The target was ribonuclease VapC from Spirochaetales: MEYLCDTNVVGELMRREPDPRLLQWFRTMDRVFISVITVEETLFGLRRKGLVHKEAWFRRFLLGAAEVVPVDGETAAWAGERRGEHAAAGMTRTQADALIAACAWRRGLVVATRNVRDFEGYGLPVFNPFDQR

The starting antibody Fv, with VH and VL each numbered sequentially, was: VH: EVQLQESGPSLVKPSQTLSLTCSVTGDSITGYSWSWIRKFPGNKLEYMGYISRFGAPLYHPSLKSRISITRDTSKNQYYLQLNSVTTEDTATYYCASRRLPVWGAGTTVTVSS VL: DIVLTQSPATLSVTPGDSVSLSCRASQSIRKNLHWYQQKSHESPRLLIKYASERASGIPSRFSGSGSGTDFTLSINSVETEDFGMYFCQQNYGRVWTFGGGTKLEIK

A model of the two together, with the target as the first chain:
């Protein structure tokens, strides 16, 4: 079973001392997936704060541990449809989260996130790697 | 560009241990997970197992009692060891990256008296 | 184990024909189905990943479709270099499994 990590999970992995439950789970994975949206969000945040050491770590992470999922036309269409359906039902979703969910949908992945509620309602399997086992 | 090459004996006697080496060039093995796969006469493929990017192995349950997959990061190689072989272990053995699609050329091993 | 069943076992065609190869999984594997071509004395070559995404450098005459348990590889206008074995493979589980193969041969 393979997982797409949201931006917050990637952020925790970059911390000096990541949550040990997340780290234990991550070490059982031969790879994880991240959306191209997460690449943009992460580099934006690191560059805005001048975190050169963490940026170097993230680039190594992209080369070794992660596979990047792109947004193609089918992915974008699905994201727009689901976000529109949620908005019509009174639930506001961010564009970034909808595109991240769409990347997971496109490759048949489980969404790994601390914030399970942010990804509920997409009809996708969702997993919190911070939960105690 | 990552390339994989299998090496080892082409003939092994029954009850002996089959030992193969996969040499990896073009990148370090420590960043990735690496597989052993075999193809039997008659074109059936069997996934034997892998060694993770952290060096932990995982084996097909049917082989678990007699298989070992290890690595040597200083030589950029990983290894297959299959104990107590029989003629049914005659196959072409491939090393492969778990990050589709890189495979070695394969090496044919015959188990025969 | 997740069993992959390929059909037909052999498919005899003339260059220029269009063909479809089937792969069925014993349980849902979502989109975690990949297609390989293997010619004699060569290693497997990835054609399609995640049911429908063409691998780099693969001609557009190759396409894939399906999700869940039923998957199809299509070859539009078969060329002489396309003859050989075709395997499906799943990575939904950590232990991969492969289909029994379809041999594409000249009629």
């Amino acid at each position: 079973m393979e997982y797409l990590c949201d931006t917050n999970v990637v952020g925790e992995l970059m911390r000096r001392e990541p949550d040990p439950r997340l780290l234990q789970w991550f070490r059982t994975m031969d790879r994880v997936f991240i959306s191209v949206i997460t690449v943009e969000e992460t580099l934006f945040g690191l560059r805005r704060k001048g975190l050169v050491h963490k940026e170097a770590w993230f680039r190594r992470f992209l080369l070794g541990a992660a596979e990047v999922v792109p947004v193609d036309g089918e992915t974008a269409a699905w994201a727009g449809e689901r976000r529109g359906e949620h908005a019509a039902a009174g639930m506001t979703r961010t564009q970034a989260d909808a595109l991240i969910a769409a990347c997971a949908w496109r490759r048949g992945l489980v969404v790994a996130t601390r914030n399970v509620r942010d990804f509920e309602g997409y009809g996708l399997p969702v997993f919190n790697p911070f939960d105690q086992r | 560009e990552v390339q994989l090459q299998e090496s080892g004996p082409s003939l092994v006697k029954p009850s002996q241990t089959l030992s193969l080496t996969c040499s990896v060039t073009g990148d370090s093995i420590t960043g990735y997970s690496w597989s052993w796969i075999r193809k039997f006469p008659g074109n059936k493929l069997e996934y034997m197992g892998y060694i993770s990017r952290f060096g932990a192995p995982l084996y097909h349950p049917s082989l678990k009692s007699r298989i070992s997959i290890t690595r040597d990061t200083s030589k950029n190689q990983y290894y297959l060891q299959l104990n107590s072989v029989t003629t049914e272990d005659t196959a072409t053995y491939y090393c492969a990256s778990r990050r589709l699609p890189v495979w070695g050329a394969g090496t044919t091993v015959t188990v025969s008296s | 184990d997740i069993v992959l069943t390929q059909s037909p076992a052999t498919l005899s065609v003339t260059p220029g024909d269009s063909v479809s190869l089937s792969c069925r999984a014993s349980q849902s594997i979502r989109k975690n189905l990949h297609w390989y071509q293997q010619k004699s004395h060569e290693s497997p070559r990835l054609l399609i990943k995640y049911a429908s995404e063409r691998a780099s450098g693969i001609p557009s005459r190759f396409s894939g479709s399906g999700s869940g348990t039923d998957f199809t590889l299509s070859i539009n206008s078969v060329e002489t270099e396309d003859f050989g074995m075709y395997f499906c493979q799943q990575n939904y589980g950590r232990v991969w499994t492969f289909g029994g193969g379809t041999k594409l041969e000249i009629k």

All structures and binding outcomes here were predicted by computer, not measured.

## Trial 1: VL 31 and 94

Tyrosines were put in place of VL Lys31, which lay near the like charge of target Arg106, and VL Arg94, which grazed target Thr28. The variant was predicted to lose affinity, so the starting design remained the template for further substitutions. No reliable pose emerged to explain the loss.

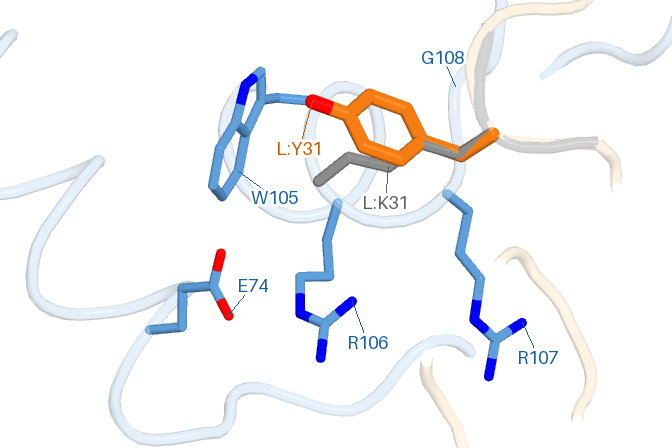
Tyrosine (orange) in place of VL Lys31 (gray) is overlaid on the earlier pose near target Arg106 and Arg107 (blue). Only one of the repeated predictions is pictured each time, with dashes for its possible hydrogen bonds; only those that persist from model to model count as bonds in the text.

## Trial 2: VH 99 and VL 30

The binder received threonine in place of VH Arg99, which hydrogen-bonded to the target backbone at Leu63 and Gly64, and tyrosine in place of VL Arg30, which contacted target Gly108 and Pro125. Its modelled grip stayed about the same, and the template was kept. Threonine lost the hydrogen bonds while tyrosine packed against target Arg107 and Gly108, so a loss and a gain may have cancelled.

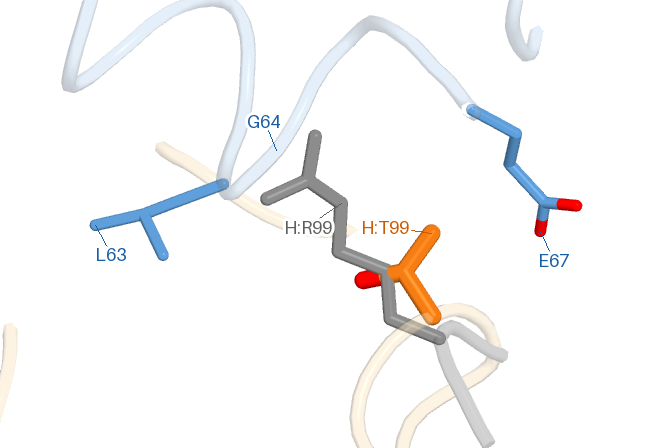
Threonine in place of VH Arg99 is shown with target Leu63, Gly64 and Glu67.

## Trial 3: VH 31 and 53

Phenylalanine went in place of VH Gly31, which skimmed target Gly64, and asparagine in place of VH Arg53, which packed against target Phe26 and Ala65 and hydrogen-bonded to the backbone of Met29 and Asp30. The prediction classed the pair as affinity-lowering, and it was dropped. Without a dependable pose, the cause remained unclear.

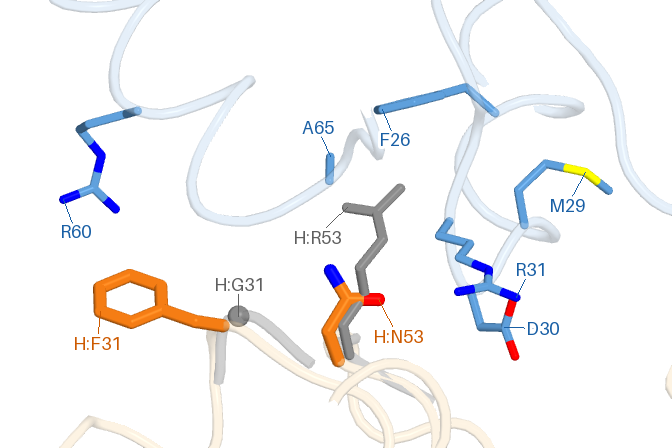
Asparagine in place of VH Arg53 and phenylalanine in place of VH Gly31 are overlaid on the earlier pose near target Met29, Asp30 and Ala65.

## Trial 4: VL 31

Glutamine was put in place of VL Lys31, the neighbor of target Arg106. The modelled complex seemed more tightly bound, and the variant became the template. Glutamine only brushed target Arg106 and Arg107, suggesting that the benefit came from relieving charge repulsion. Trial 1 had also removed this charge, but its bulkier tyrosine or second substitution may have outweighed the relief.

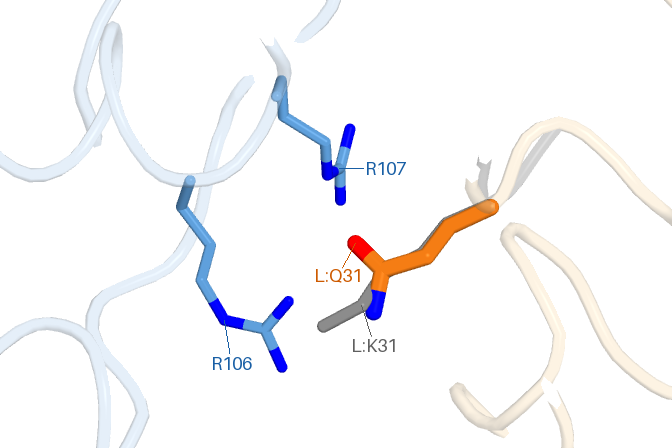
Glutamine in place of VL Lys31 is shown with target Arg106 and Arg107.

## Trial 5: VL 30

Tyrosine was tried alone in place of VL Arg30, which rested against target Gly108. Engagement was predicted to be enhanced, and the substitution was carried forward. The ring packed against target Arg107 and Gly108, and VL Gln31 settled against target Arg106, although VH contacts with target Arg60 disappeared. A neutral aromatic side chain probably suited this positive patch better than another arginine.

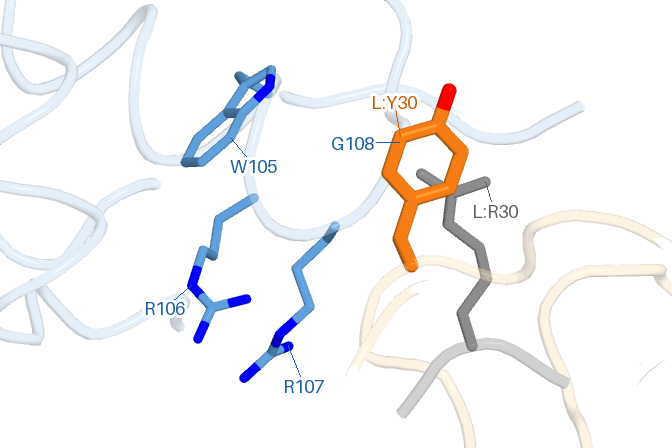
Tyrosine in place of VL Arg30 is shown with target Trp105 through Gly108.

## Trial 6: VH 99 and VL 50

Valine went in place of VH Arg99, now hydrogen-bonded to the target backbone at Leu62, Leu63 and Ala66, and lysine in place of VL Tyr50, which bonded to target Glu67 and lay against Arg107. This variant was predicted to bind far less tightly than the template and was discarded. No trustworthy pose was obtained, but valine's side chain cannot form hydrogen bonds, and lysine may have repelled target Arg107.

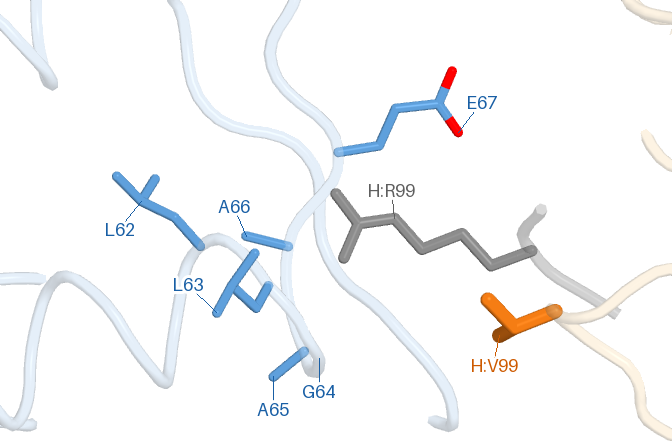
Valine in place of VH Arg99 is shown with target Leu62 through Glu67.

## Trial 7: VH 31 and 99

Asparagine was put in place of VH Gly31, at the edge of target Gly64, and lysine in place of the backbone-binding VH Arg99. The variant gained predicted affinity and became the template. Lysine kept the hydrogen bonds to target Leu62, Leu63 and Ala66, as befits a donor facing backbone carbonyls, while asparagine made little contact. The contacts did not reveal which substitution helped.

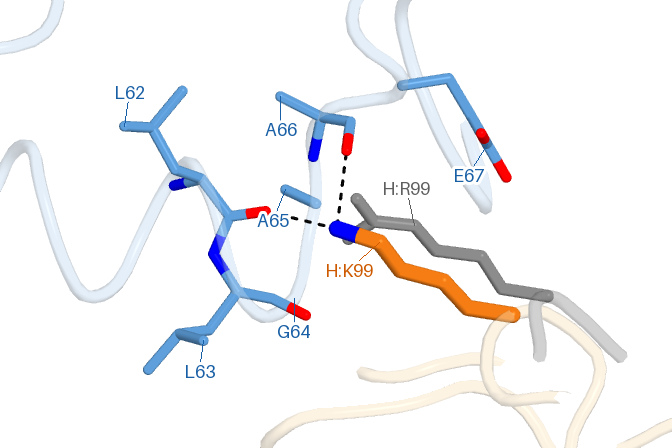
Lysine in place of VH Arg99 is shown with target Leu62, Leu63 and Ala66.

## Trial 8: VH 32 and 99

The binder received histidine in place of VH Tyr32, which covered target Gly64, and threonine in place of VH Lys99, which held the nearby target backbone. Its computed grip was greatly loosened, and the template stood. Both positions lost those contacts and the pose shifted, suggesting that together they had anchored the binder.

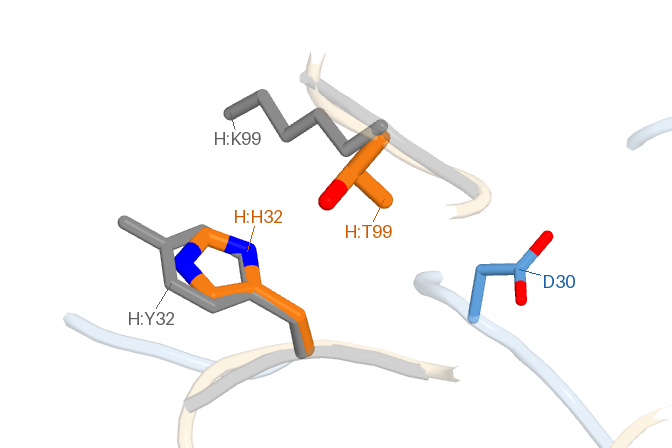
Threonine in place of VH Lys99 and histidine in place of VH Tyr32 are shown with target Asp30.

## Trial 9: VH 54 and VL 30

Glutamate went in place of VH Phe54, which packed against target Phe26 and Arg27, and methionine in place of VL Tyr30, which lay on target Arg107 and Gly108. Predicted to be strongly affinity-lowering, the pair was dropped. Glutamate scarcely reached target Arg27, while methionine met target Pro70, Arg106 and Arg107. Losing either ring's broad packing surface could have been responsible.

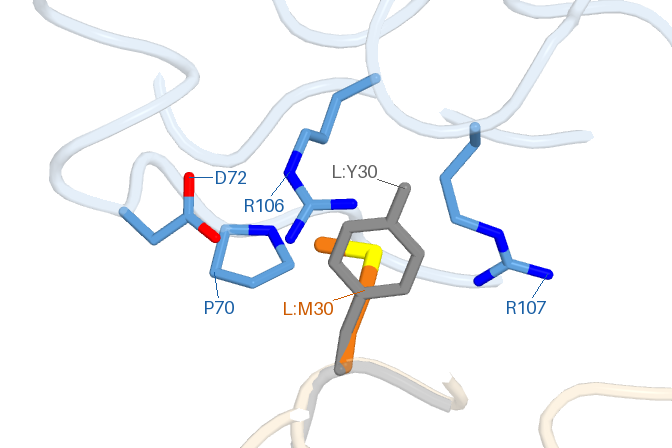
Methionine in place of VL Tyr30 is shown with target Pro70, Arg106 and Arg107.

## Trial 10: VH 53

Phenylalanine was put in place of VH Arg53, which bonded to the backbone of target Met29 and Asp30 and touched Ala65. The modelled complex seemed more loosely bound, leaving the template unchanged. The ring packed against target Phe26, Asp30 and Ala65, but apparently could not compensate for the lost hydrogen bonds.

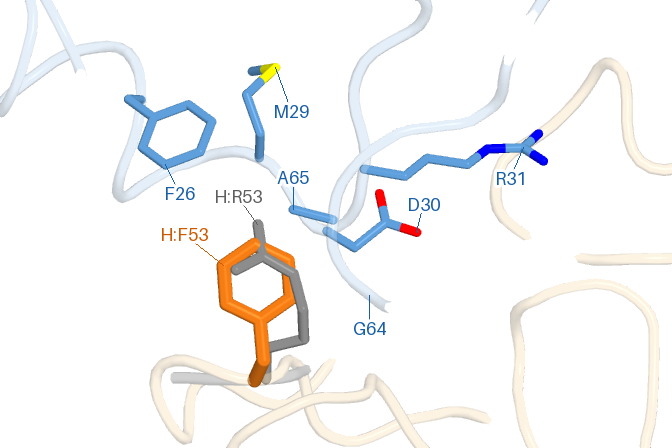
Phenylalanine in place of VH Arg53 is shown with target Phe26, Met29, Asp30 and Ala65.

## Trial 11: VH 54 and VL 91

Tyrosine went in place of VH Phe54, which contacted target Phe26 and Arg27, and serine in place of VL Asn91, whose backbone bonded to target Arg31. Predicted engagement was enhanced, and both substitutions entered the template. Tyrosine still lay against target Arg27, serine preserved the backbone bond, and VH Ser52 newly met target Asp30. These modest changes did not single out a cause.

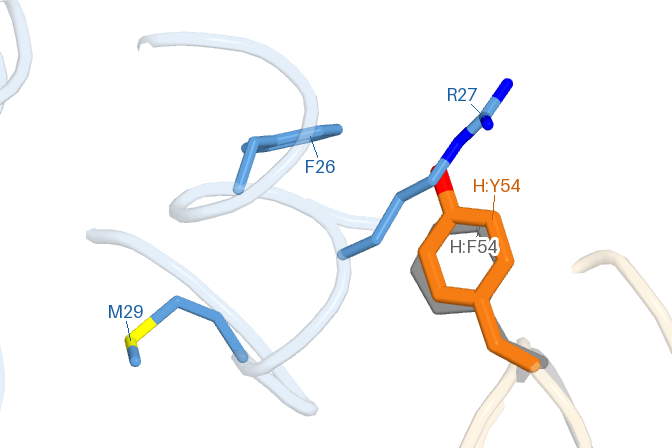
Tyrosine in place of VH Phe54 is shown with target Phe26, Arg27 and Met29.

## Trial 12: VH 32

Methionine was put in place of VH Tyr32, which sat against target Gly64. The variant was computed to bind less tightly than the template and was set aside. Methionine only grazed target Leu63 and Gly64; a flat ring probably fitted better over the backbone that glycine leaves exposed.

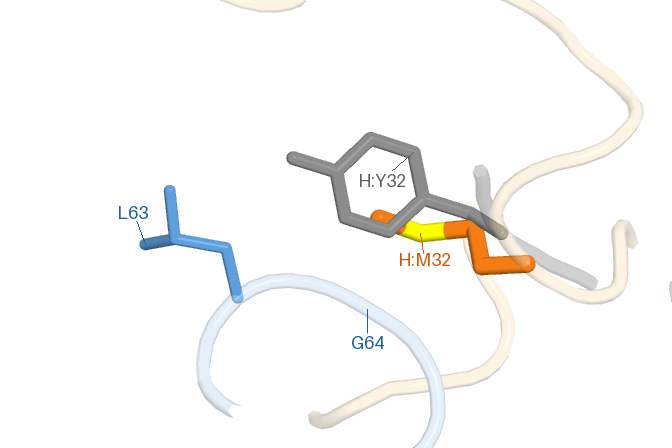
Methionine in place of VH Tyr32 is shown with target Leu63 and Gly64.

## Trial 13: VL 32

Tryptophan went in place of VL Asn32, which hydrogen-bonded to the backbone of target Arg107. The variant lost much of its predicted affinity and was not kept. Tryptophan retained the bond and added packing against target Phe33 and Leu109, so its own contacts did not explain the loss. Its bulk may have disturbed the wider fit, since several VH contacts changed.

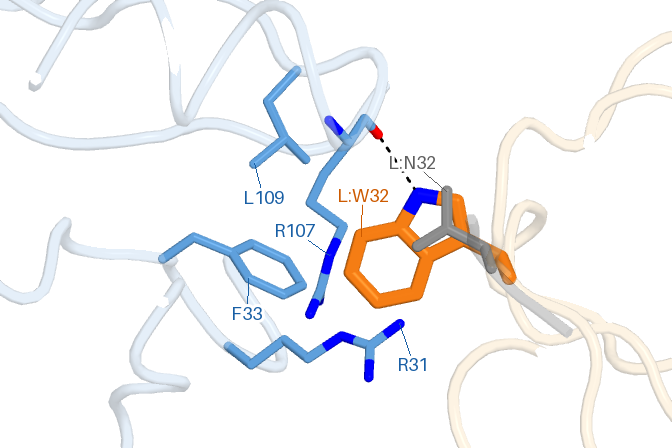
Tryptophan in place of VL Asn32 is shown with target Phe33, Arg107 and Leu109.

## Trial 14: VH 32 and 33

The binder received phenylalanine in place of VH Tyr32, on target Gly64, and aspartate in place of VH Ser33, which lightly touched target Asp30. Its modelled grip loosened sharply, and the template was retained. Phenylalanine preserved the packing, but aspartate placed a negative charge beside target Asp30. Repulsion was the likelier cause, although the missing tyrosine hydroxyl was not tested separately.

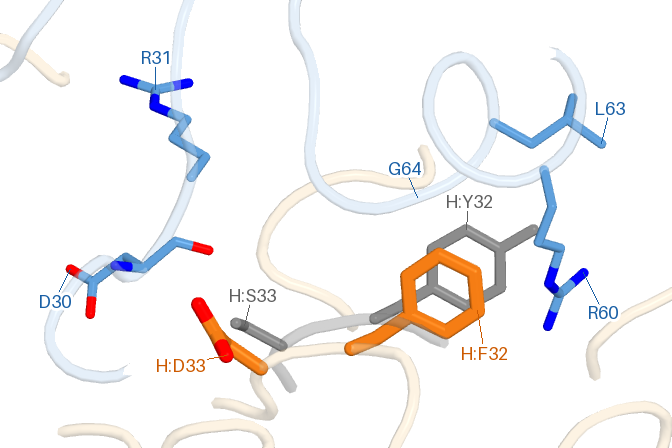
Phenylalanine in place of VH Tyr32 and aspartate in place of VH Ser33 are shown with target Asp30 and Gly64.

## Trial 15: VH 50 and VL 30

Tryptophan went in place of VH Tyr50, which leaned on target Asp30, and leucine in place of VL Tyr30, on target Arg107 and Gly108. The prediction marked the pair as strongly affinity-lowering, and neither was adopted. Tryptophan still met target Asp30, but leucine made only glancing contact and VH Arg53 lost its bonds to the target backbone. Crowding in VH or poorer packing in VL could have contributed.

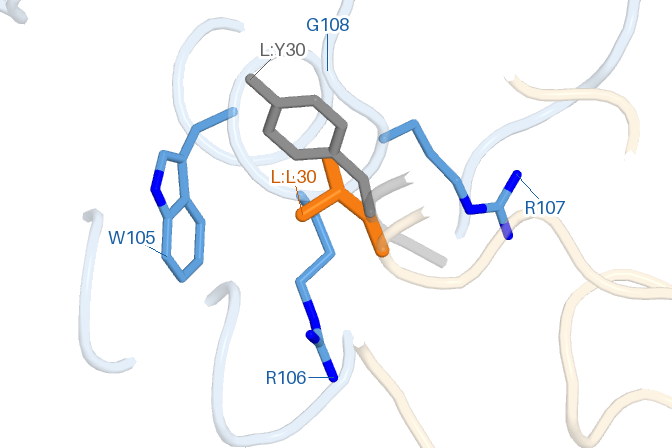
Leucine in place of VL Tyr30 is shown with target Trp105 through Gly108.

## The resulting design

The best design came from trial 11 and was predicted to bind far better than the start. It carried VH Asn31, Tyr54 and Lys99 with VL Tyr30, Gln31 and Ser91: VH: EVQLQESGPSLVKPSQTLSLTCSVTGDSITNYSWSWIRKFPGNKLEYMGYISRYGAPLYHPSLKSRISITRDTSKNQYYLQLNSVTTEDTATYYCASRKLPVWGAGTTVTVSS VL: DIVLTQSPATLSVTPGDSVSLSCRASQSIYQNLHWYQQKSHESPRLLIKYASERASGIPSRFSGSGSGTDFTLSINSVETEDFGMYFCQQSYGRVWTFGGGTKLEIK

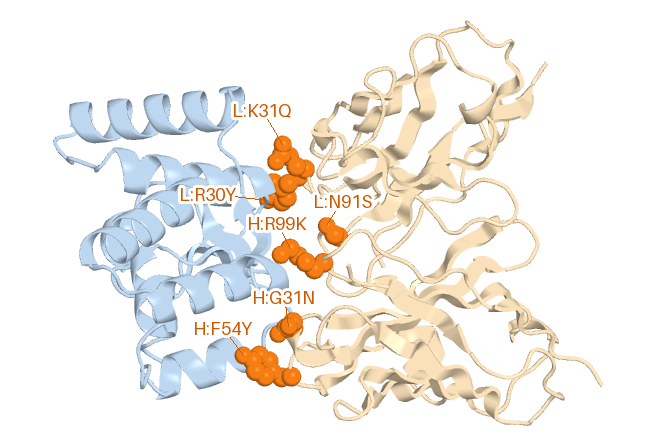
The final complex shows the target in pale blue, the binder in pale orange and the substituted side chains as orange spheres.

Against target Arg106 through Gly108, the predictions favored neutral side chains at VL 30 to 32: an aromatic tyrosine, a polar glutamine and a compact asparagine. VL Tyr50 added packing against target Arg107, and VL Glu53 a salt bridge.

In VH, they favored long, positive hydrogen-bond donors facing the target backbone, with Arg53 at target Met29 and Asp30, and Lys99 at target Leu62, Leu63 and Ala66. They also favored rings at VH 32 and 54, against target Gly64 and Arg27 respectively, while VH Arg98 paired with target Asp30.

Although paired substitutions left some causes uncertain, the predictions argued against positive charge at VL 30 and 31, negative charge beside target Asp30, great bulk at VL 32, and giving up the packed rings or backbone hydrogen bonds.